Designing a minibinder against a bacterial GCN5-related N-acetyltransferase

The starting design is a 73-residue helical minibinder that rests against its target, a bacterial GCN5-related N-acetyltransferase, through its first, third and fourth helices. All structures and binding effects described here come from computation, with no experimental measurements.

Target sequence: MYIRIAIDDDLNALATLFDEYRMCLGRESNLKDCKAFIQARLFENDSVIFLAFKSDVPVGFIQLFPSYSTILLKPLWYFDDLFVLEDYRGSGIATALVAKAKELADEAQVVAVRRDNIEGEGFLLI

Starting binder sequence: RMSMREVGRLFDAGSEEVIEVLARYAREAARELPDRDVLLRQVERIRNEPDPRVASRKLANMLIQMLWRIKHR

Co-folded model of the target and the binder:
């Protein structure tokens, strides 16, 4: 398993994973709009996406968005979009994606914040 | 050479001086990566963002990613 930052050439892999993610959240398949959305994120450079691979197969992602913290009076990276293909869950891929996002944030000294449930550091797993 | 920590401090600076500095380092970083033609076009496009704080944030976000990619290649 390895994890790297997504680039423009990853558009089709990301669109497929985002479509699967959205369907797990109860949305209808819409690959065309997933492609357009991802292309805009890559084009505008207003998010960071890590891709996870197992045996060269893209199996999951995490997306971070720059934002701001009023409490901390500084910028932060907000991440809410975390997904691993169902057949690959339970092998530590989601944990590794979060760890990579935190590594990047730590190196940049920018705070990384998950979408919080009120009680702690939970994910809204689908 | 600018460190990822220094870039992190500039996310919302929003001055023309900061934008110019970020763009310069972003061009340097982009030239070290295989997708440099795409990246260089993106740098110039972002420099023309009408809101200087948006330009600064996008350039900083872009530069951090490129520095991370260079470090981990």
């Amino acid at each position: 398993m390895y994890i790297r930052i997504a680039i423009d050439d990853d558009l089709n892999a990301l669109a497929t994973l985002f479509d699967e993610y959205r369907m797990c959240l109860g949305r209808e398949s819409n690959l065309k709009d997933c492609k357009a959305f991802i292309q805009a994120r890559l084009f505008e450079n207003d998010s960071v996406i890590f891709l996870a691979f197992k045996s060269d197969v893209p199996v999951g992602f995490i997306q971070l968005f720059p934002s701001y913290s009023t409490i901390l009076l500084k910028p932060l990276w907000y991440f809410d979009d975390l997904f691993v293909l169902e057949d690959y869950r339970g092998s530590g891929i989601a944990t590794a994606l979060v760890a990579k996002a935190k590594e990047l944030a730590d190196e940049a000294q920018v705070v990384a914040v998950r979408r919080d449930n009120i009680e702690g550091e939970g994910f809204l797993l689908i | 050479r600018m460190s990822m920590r220094e870039v992190g401090r500039l996310f919302d600076a929003g001055s023309e001086e900061v934008i110019e500095v970020l763009a310069r380092y972003a061009r340097e970083a982009a030239r070290e990566l295989p997708d440099r033609d795409v990246l260089l076009r993106q740098v110039e496009r972002i420099r023309n963002e009408p809101d200087p704080r948006v330009a600064s944030r996008k350039l900083a976000n872009m530069l951090i990613q490129m520095l991370w990619r260079i470090k981990h290649r």

The binder's fourth helix lies across target strand residues Ile5, Val48, Phe50 and Trp77 and reaches the target helix carrying Leu104. Its first helix meets target Glu107 to Gln109, and its third meets target Phe43 and Asn45. Each mutant is compared with the parent sequence, meaning the best design so far. Substitutions are always in the binder, and target residues are marked as such.

What happens with Ile46→Arg, Arg57→Leu and Asn61→Ile together? Ile46 rests on target Asn45, Arg57 hydrogen-bonds to target Tyr68, and Asn61 bonds to the backbone of target Asn45 and Ser47. Predicted binding is weaker, and the mutant is dropped. No reliable placement emerges, so its contacts are unknown. Leucine and isoleucine side chains cannot make the old hydrogen bonds, which may contribute.

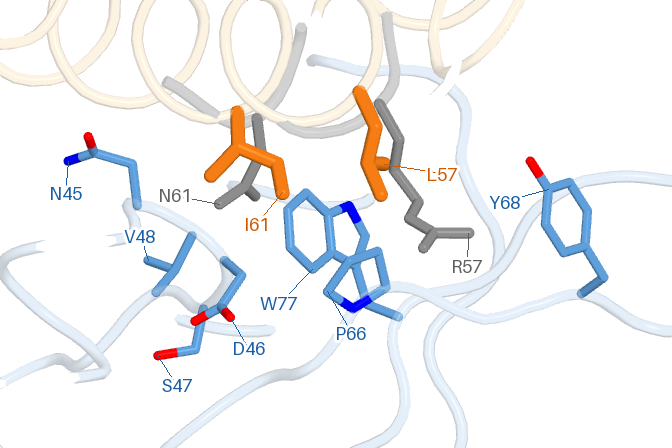
Asn61→Ile and Arg57→Leu near target Asn45, Ser47 and Tyr68, with old side chains gray, new ones orange and target residues blue. These views use one predicted model apiece and draw its polar contacts as dashes; the description keeps to bonds found in a majority of the models.

How does Arg5→Val fare? This first-helix arginine lies against target Gln109 and hydrogen-bonds to it. Predicted binding is essentially unchanged, and the parent sequence stays. Valine keeps the contact without the bond, suggesting that this bond to a target loop adds little.

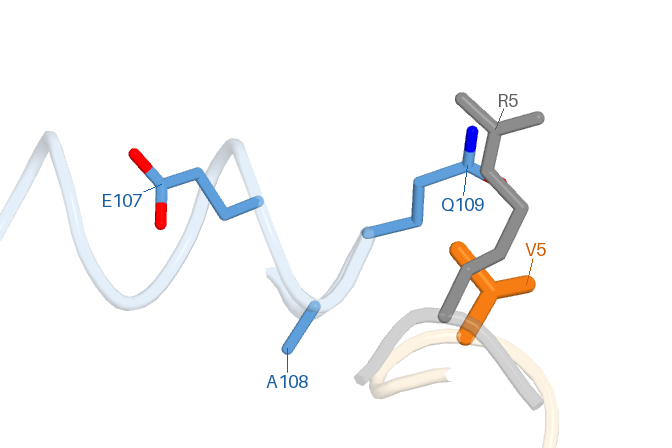
Arg5→Val beside target Glu107, Ala108 and Gln109.

What about Phe11→Tyr, Gln42→Leu and Arg69→Leu? Phe11 sits against target Pro75 and Trp77, Gln42 hydrogen-bonds to target Asn45, and Arg69 touches target Ile5. The combination weakens predicted binding and is set aside. The model cannot place it with confidence. An added hydroxyl among nonpolar rings or the loss of a polar partner could be responsible, but the effects cannot be separated.

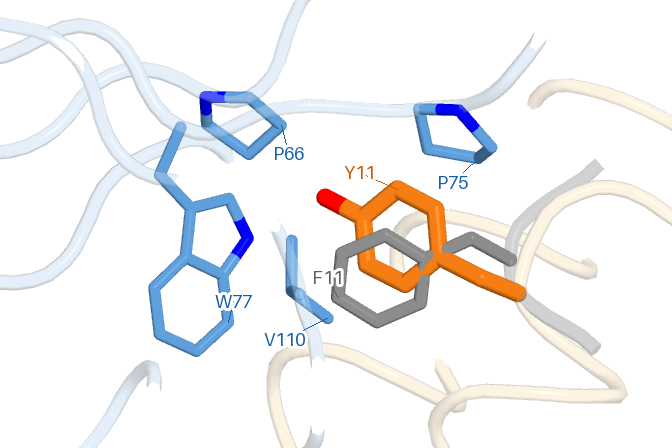
Phe11→Tyr near target Pro66, Pro75 and Trp77.

What comes of Arg5→Met, Gln42→Arg and Gln65→Glu? Arg5 bonds to target Gln109 and Gln42 to target Asn45, while Gln65 lies on target Ile5 and Val48 and bonds to the backbone of target Ser47. Binding is predicted to be weaker, so none is kept. The arrangement of the complex is again uncertain. One possible cost is that glutamate brings charge to a nonpolar patch while giving up glutamine's hydrogen-bond donor.

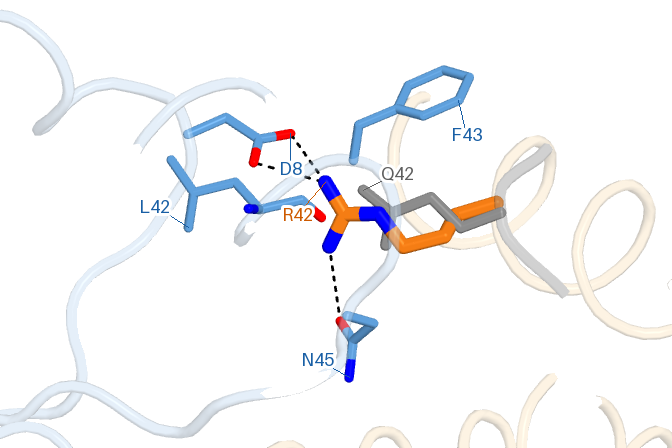
Gln42→Arg near target Asp8, Phe43 and Asn45.

What does Gly8→Gln do? This glycine in the first helix only grazes target Pro75, Ala108 and Val110. Predicted binding becomes stronger, and the mutant is the new parent sequence. Gln8 rests on target Val110 and binder Phe11 gains contact with target Tyr68, although binder Ile64 loses target Ala108. Glutamine probably fills space that glycine leaves empty, and it also tends to favor a helix.

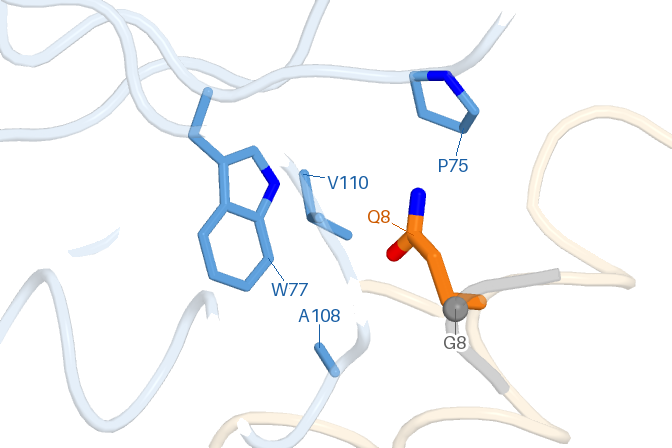
Gly8→Gln among target Pro75, Trp77, Ala108 and Val110.

And Met4→Ile, one helical turn away? Met4 lies against target Glu107 and Ala108. The result is stronger predicted binding, so Ile4 is carried forward. It touches the same residues, and binder Gln8 now reaches target Ala108 too. The shorter, less flexible side chain may let the helices settle together more closely.

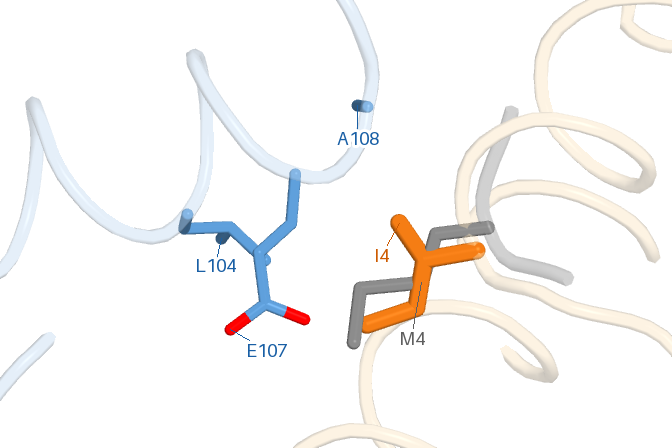
Met4→Ile against target Leu104, Glu107 and Ala108.

How do Gln42→His, Trp68→Tyr and Lys71→Asn behave together? In the current parent sequence, Gln42 hydrogen-bonds to target Asp8. Trp68 covers target Ile5, Phe50, Glu103, Leu104 and Glu107, and Lys71 forms a salt bridge with target Glu107. Predicted binding stays about level, and the mutant is not adopted. His42 keeps the bond to target Asp8, while the binder's new Tyr68 covers the same patch and bonds to target Glu103. Asn71 makes no lasting contact, but binder His72 bonds to target Glu107. The new hydrogen bonds may offset the lost salt bridge.

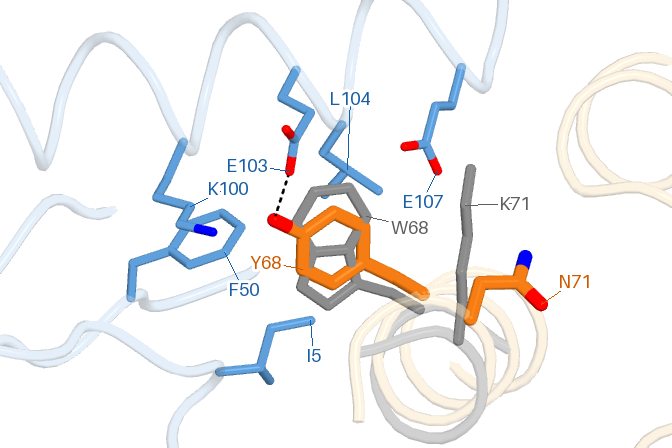
Trp68→Tyr and Lys71→Asn near target Ile5, Phe50, Glu103, Leu104 and Glu107.

What is the effect of Ile46→Thr alone? In this parent sequence, the third-helix isoleucine just brushes target Asn45. Predicted binding weakens, and Ile46 stays. Threonine brushes the same residue, so the contacts do not explain the difference.

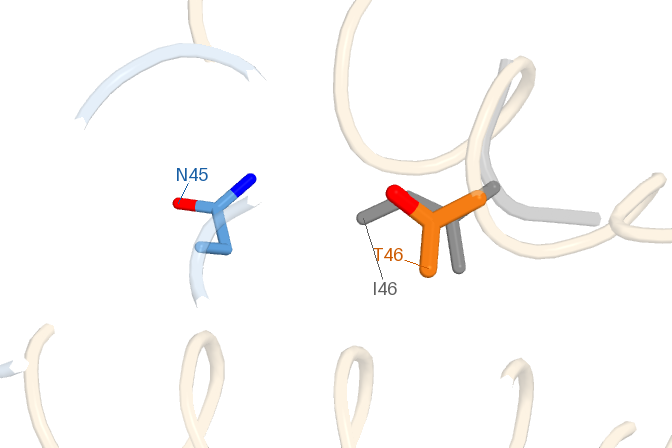
Ile46→Thr beside target Asn45.

What follows from Gln42→Glu, Gln65→Asn and Arg69→Leu? Gln42 bonds to target Asp8, Gln65 spans target Ile5, Val48 and the Ser47 backbone, and Arg69 touches target Ile5. Predicted binding is much weaker, and the mutant is discarded. Glu42 loses the bond to target Asp8, plausibly through repulsion between like charges. Asn65 retains only target Ile5 and seems too short for the backbone bond. Leu69 adds target Ile7, but binder Trp68 loses target Glu103, Leu104 and Glu107. Any of these losses could matter.

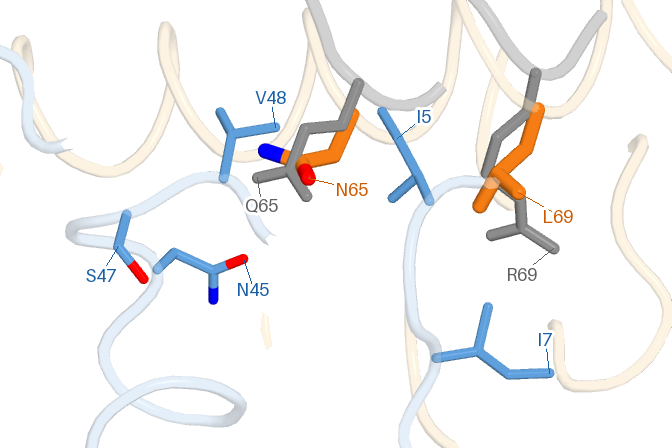
Gln65→Asn and Arg69→Leu near target Ile5, Ile7, Ser47 and Val48.

How about Gln8→Asn, Arg45→Glu and Asn61→Ile? Gln8 touches target Ala108 and Val110. Arg45 lies on target Phe43 and bonds to its backbone, and Asn61 bonds to the backbone of target Asn45 and Ser47. This mutant has far weaker predicted binding and is not kept. Asn8 bonds to the backbone of target Ala108, but Glu45 has no stable partner. Ile61 touches target Asn45, Asp46 and Pro66 without hydrogen bonds, and binder Gln65 loses its bond to target Ser47. Nonpolar contact seems a poor replacement for these backbone bonds.

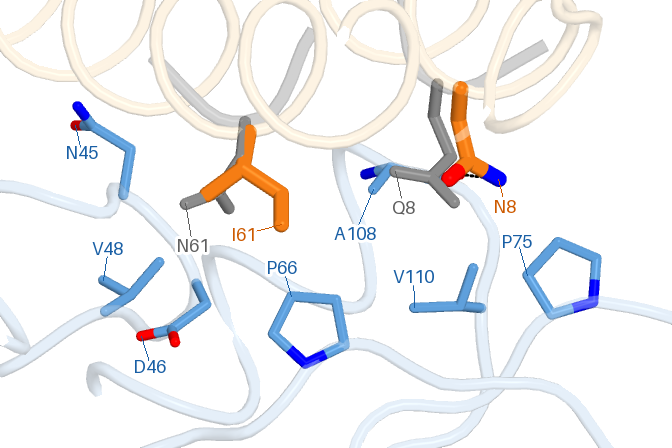
Asn61→Ile and Gln8→Asn near target Asn45, Asp46, Pro66, Ala108 and Val110.

Where do Phe11→Leu, Asn61→Asp and Arg69→Lys lead? Phe11 now rests on target Pro66 and Tyr68, Asn61 holds the backbone of target Asn45 and Ser47, and Arg69 touches target Ile5. Predicted binding becomes much weaker, and the parent sequence stands. No trustworthy model of the complex results. The substitutions look conservative, yet leucine removes an aromatic ring and aspartate replaces a donor with a negative charge near target Asp46. Either might be costly.

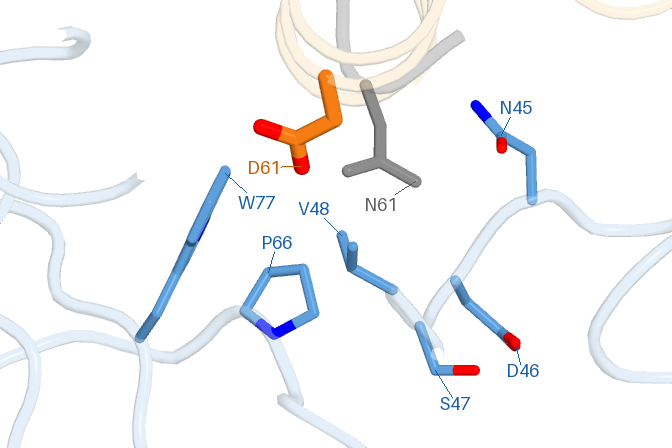
Asn61→Asp near target Asn45, Asp46 and Ser47.

What do Gln42→Asn, Lys58→Asn and Gln65→Ile produce? Gln42 bonds to target Asp8, Lys58 forms a salt bridge with target Glu44, and Gln65 meets target Ile5, Val48 and Ser47. The prediction is for much weaker binding, so all three are dropped. Asn42 only skims target Asp8, and Asn58 trades the salt bridge for a bond to the backbone of target Glu44. Ile65 keeps the nonpolar contacts but cannot bond to target Ser47, and binder Arg69 leaves target Ile5. The lost polar interactions probably share the blame.

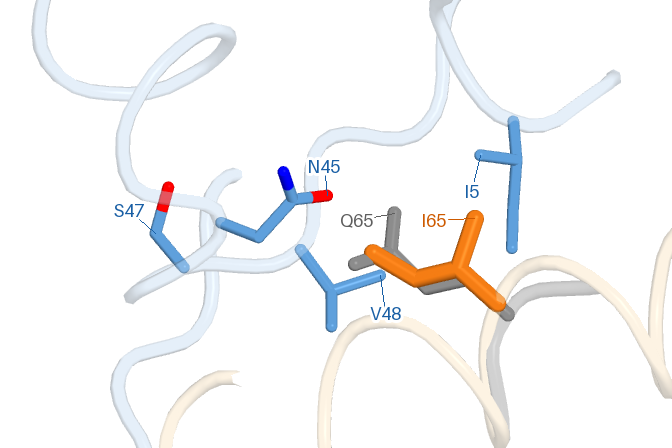
Gln65→Ile beside target Ile5, Ser47 and Val48.

What does Phe11→Ile do by itself? The phenylalanine ring lies against target Pro66 and Tyr68. Predicted binding is far weaker, and Phe11 is retained. Isoleucine finds no consistent contact, and binder Asp12 loses target Tyr68. A new backbone bond between binder Arg5 and target Glu107 does not compensate. Being hydrophobic is apparently not enough here, and the ring's reach and flat shape probably matter.

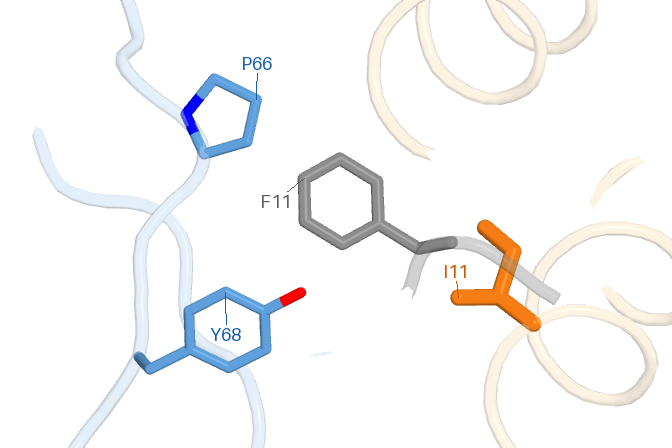
Phe11→Ile near target Pro66 and Tyr68.

And Arg45→Ile by itself? Arg45, in the third helix, both rests on target Phe43 and bonds to its backbone. Much weaker binding is predicted, so the arginine stays. Isoleucine still touches target Phe43 but cannot make the bond, and binder Asp12 shifts from target Tyr68 to Pro75. Target Phe43 lies near the end of a helix, where free backbone carbonyls welcome a positively charged donor, which may explain the preference.

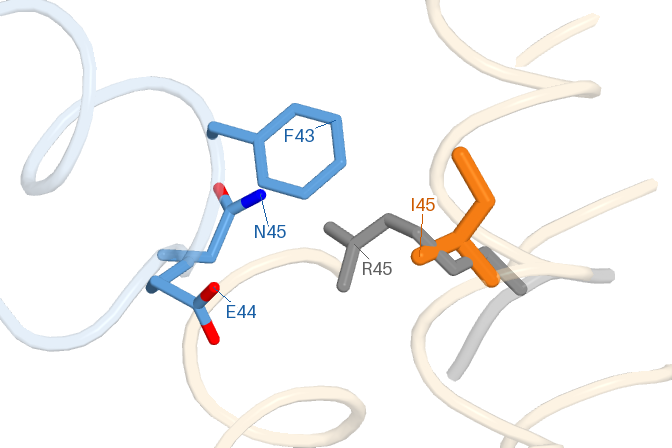
Arg45→Ile beside target Phe43, Glu44 and Asn45.

What results from Tyr25→Ala, Gln42→His and Val54→Arg? Neither Tyr25 in the second helix nor Val54 in the fourth has a lasting target contact, while Gln42 bonds to target Asp8. Predicted binding is stronger, and all three enter the parent sequence. Ala25 stays clear of the target, His42 keeps the bond, and Arg54 forms a salt bridge with target Glu44. Binder Arg5 also bonds to target Gln109. Extra positive charge beside an acidic residue is a plausible benefit, though no substitution is isolated.

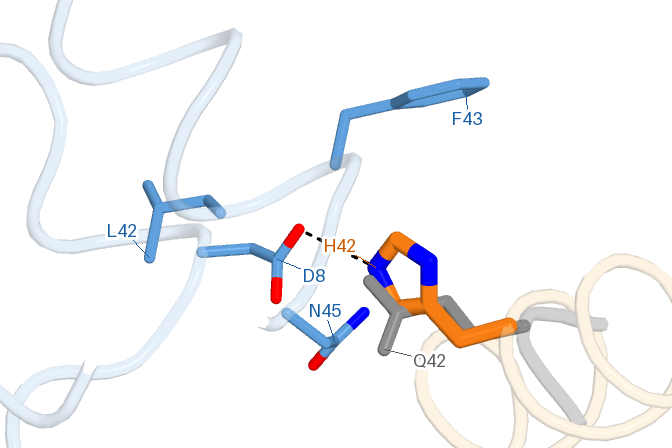
Gln42→His near target Asp8, Phe43 and Asn45.

How does Val18→Ala compare? Val18 sits in the second helix without a regular target partner. Predicted binding hardly moves, and the parent sequence is unchanged. Alanine has no partner either, and although binder Phe11 loses target Tyr68, the position seems to matter little to the interface.

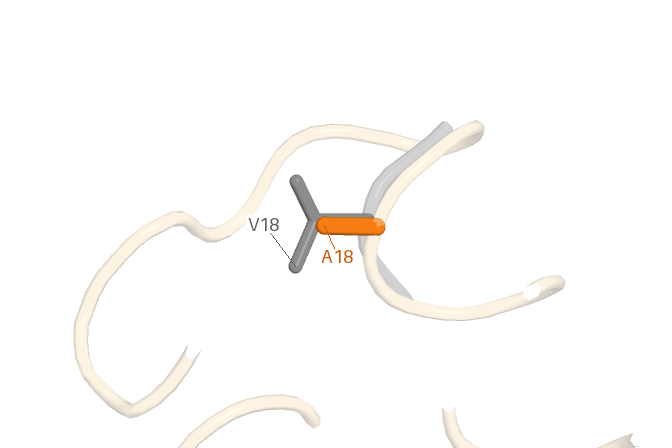
Val18→Ala, with no target residue close enough to draw.

What happens with Arg9→Ala, Ile46→His and Met62→Leu? Arg9 has no persistent target contact, while Ile46 and Met62 both rest on target Asn45. The mutant shows stronger predicted binding and becomes the parent sequence. His46 lies against target Glu44 and Asn45 and hydrogen-bonds to the latter. Leu62 keeps the old contact, Ala9 makes none, and binder Ile4 gains target Leu104. Binder Glu49 no longer sits close to the like-charged target Glu44, but the Arg54 salt bridge and the Arg5 hydrogen bond disappear. Histidine's reach and polarity may suit this site, though the gain belongs to the whole set.

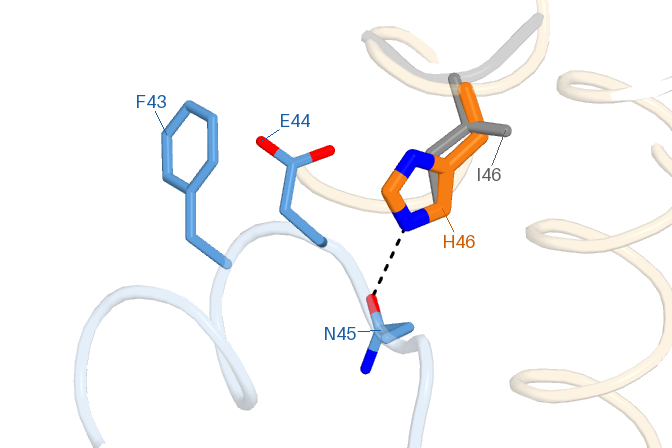
Ile46→His beside target Phe43, Glu44 and Asn45.

That mutant is the best design overall, with a confidently modelled interface and far stronger predicted binding than the start. It carries Met4→Ile, Gly8→Gln, Arg9→Ala, Tyr25→Ala, Gln42→His, Ile46→His, Val54→Arg and Met62→Leu.

Final binder sequence: RMSIREVQALFDAGSEEVIEVLARAAREAARELPDRDVLLRHVERHRNEPDPRRASRKLANLLIQMLWRIKHR

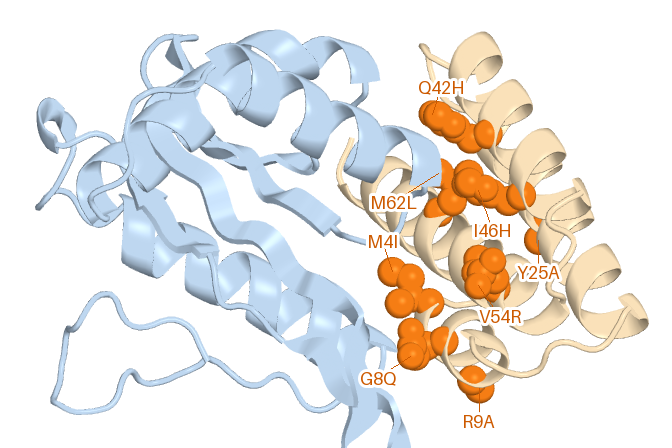
The whole final complex, with the target pale blue, the binder pale orange and side chains that differ from the start as orange spheres.

What, then, does this target want from a binder? The clearest evidence comes from single substitutions. The predictions favor isoleucine at binder position 4 and glutamine at 8 against target Glu107, Ala108 and Val110, phenylalanine at 11 against target Pro66, and arginine at 45 for the backbone of target Phe43.

Less directly, they favor hydrogen-bonding amides at binder positions 61 and 65 for the backbone of target Asn45 and Ser47, and a large aromatic at 68 over target Ile5, Phe50 and Leu104. They also support histidine or glutamine at 42 for target Asp8, histidine at 46 for target Asn45, and lysine at 58 for target Glu44. Binder positions 5 and 18 appear tolerant.

The predictions argue against isoleucine at binder position 11 or 45 and threonine at 46. On the evidence of combined mutants, they also discourage adding negative charge near target Asp8, Glu44 and Asp46, and trading hydrogen bonds to the target backbone for nonpolar contact alone.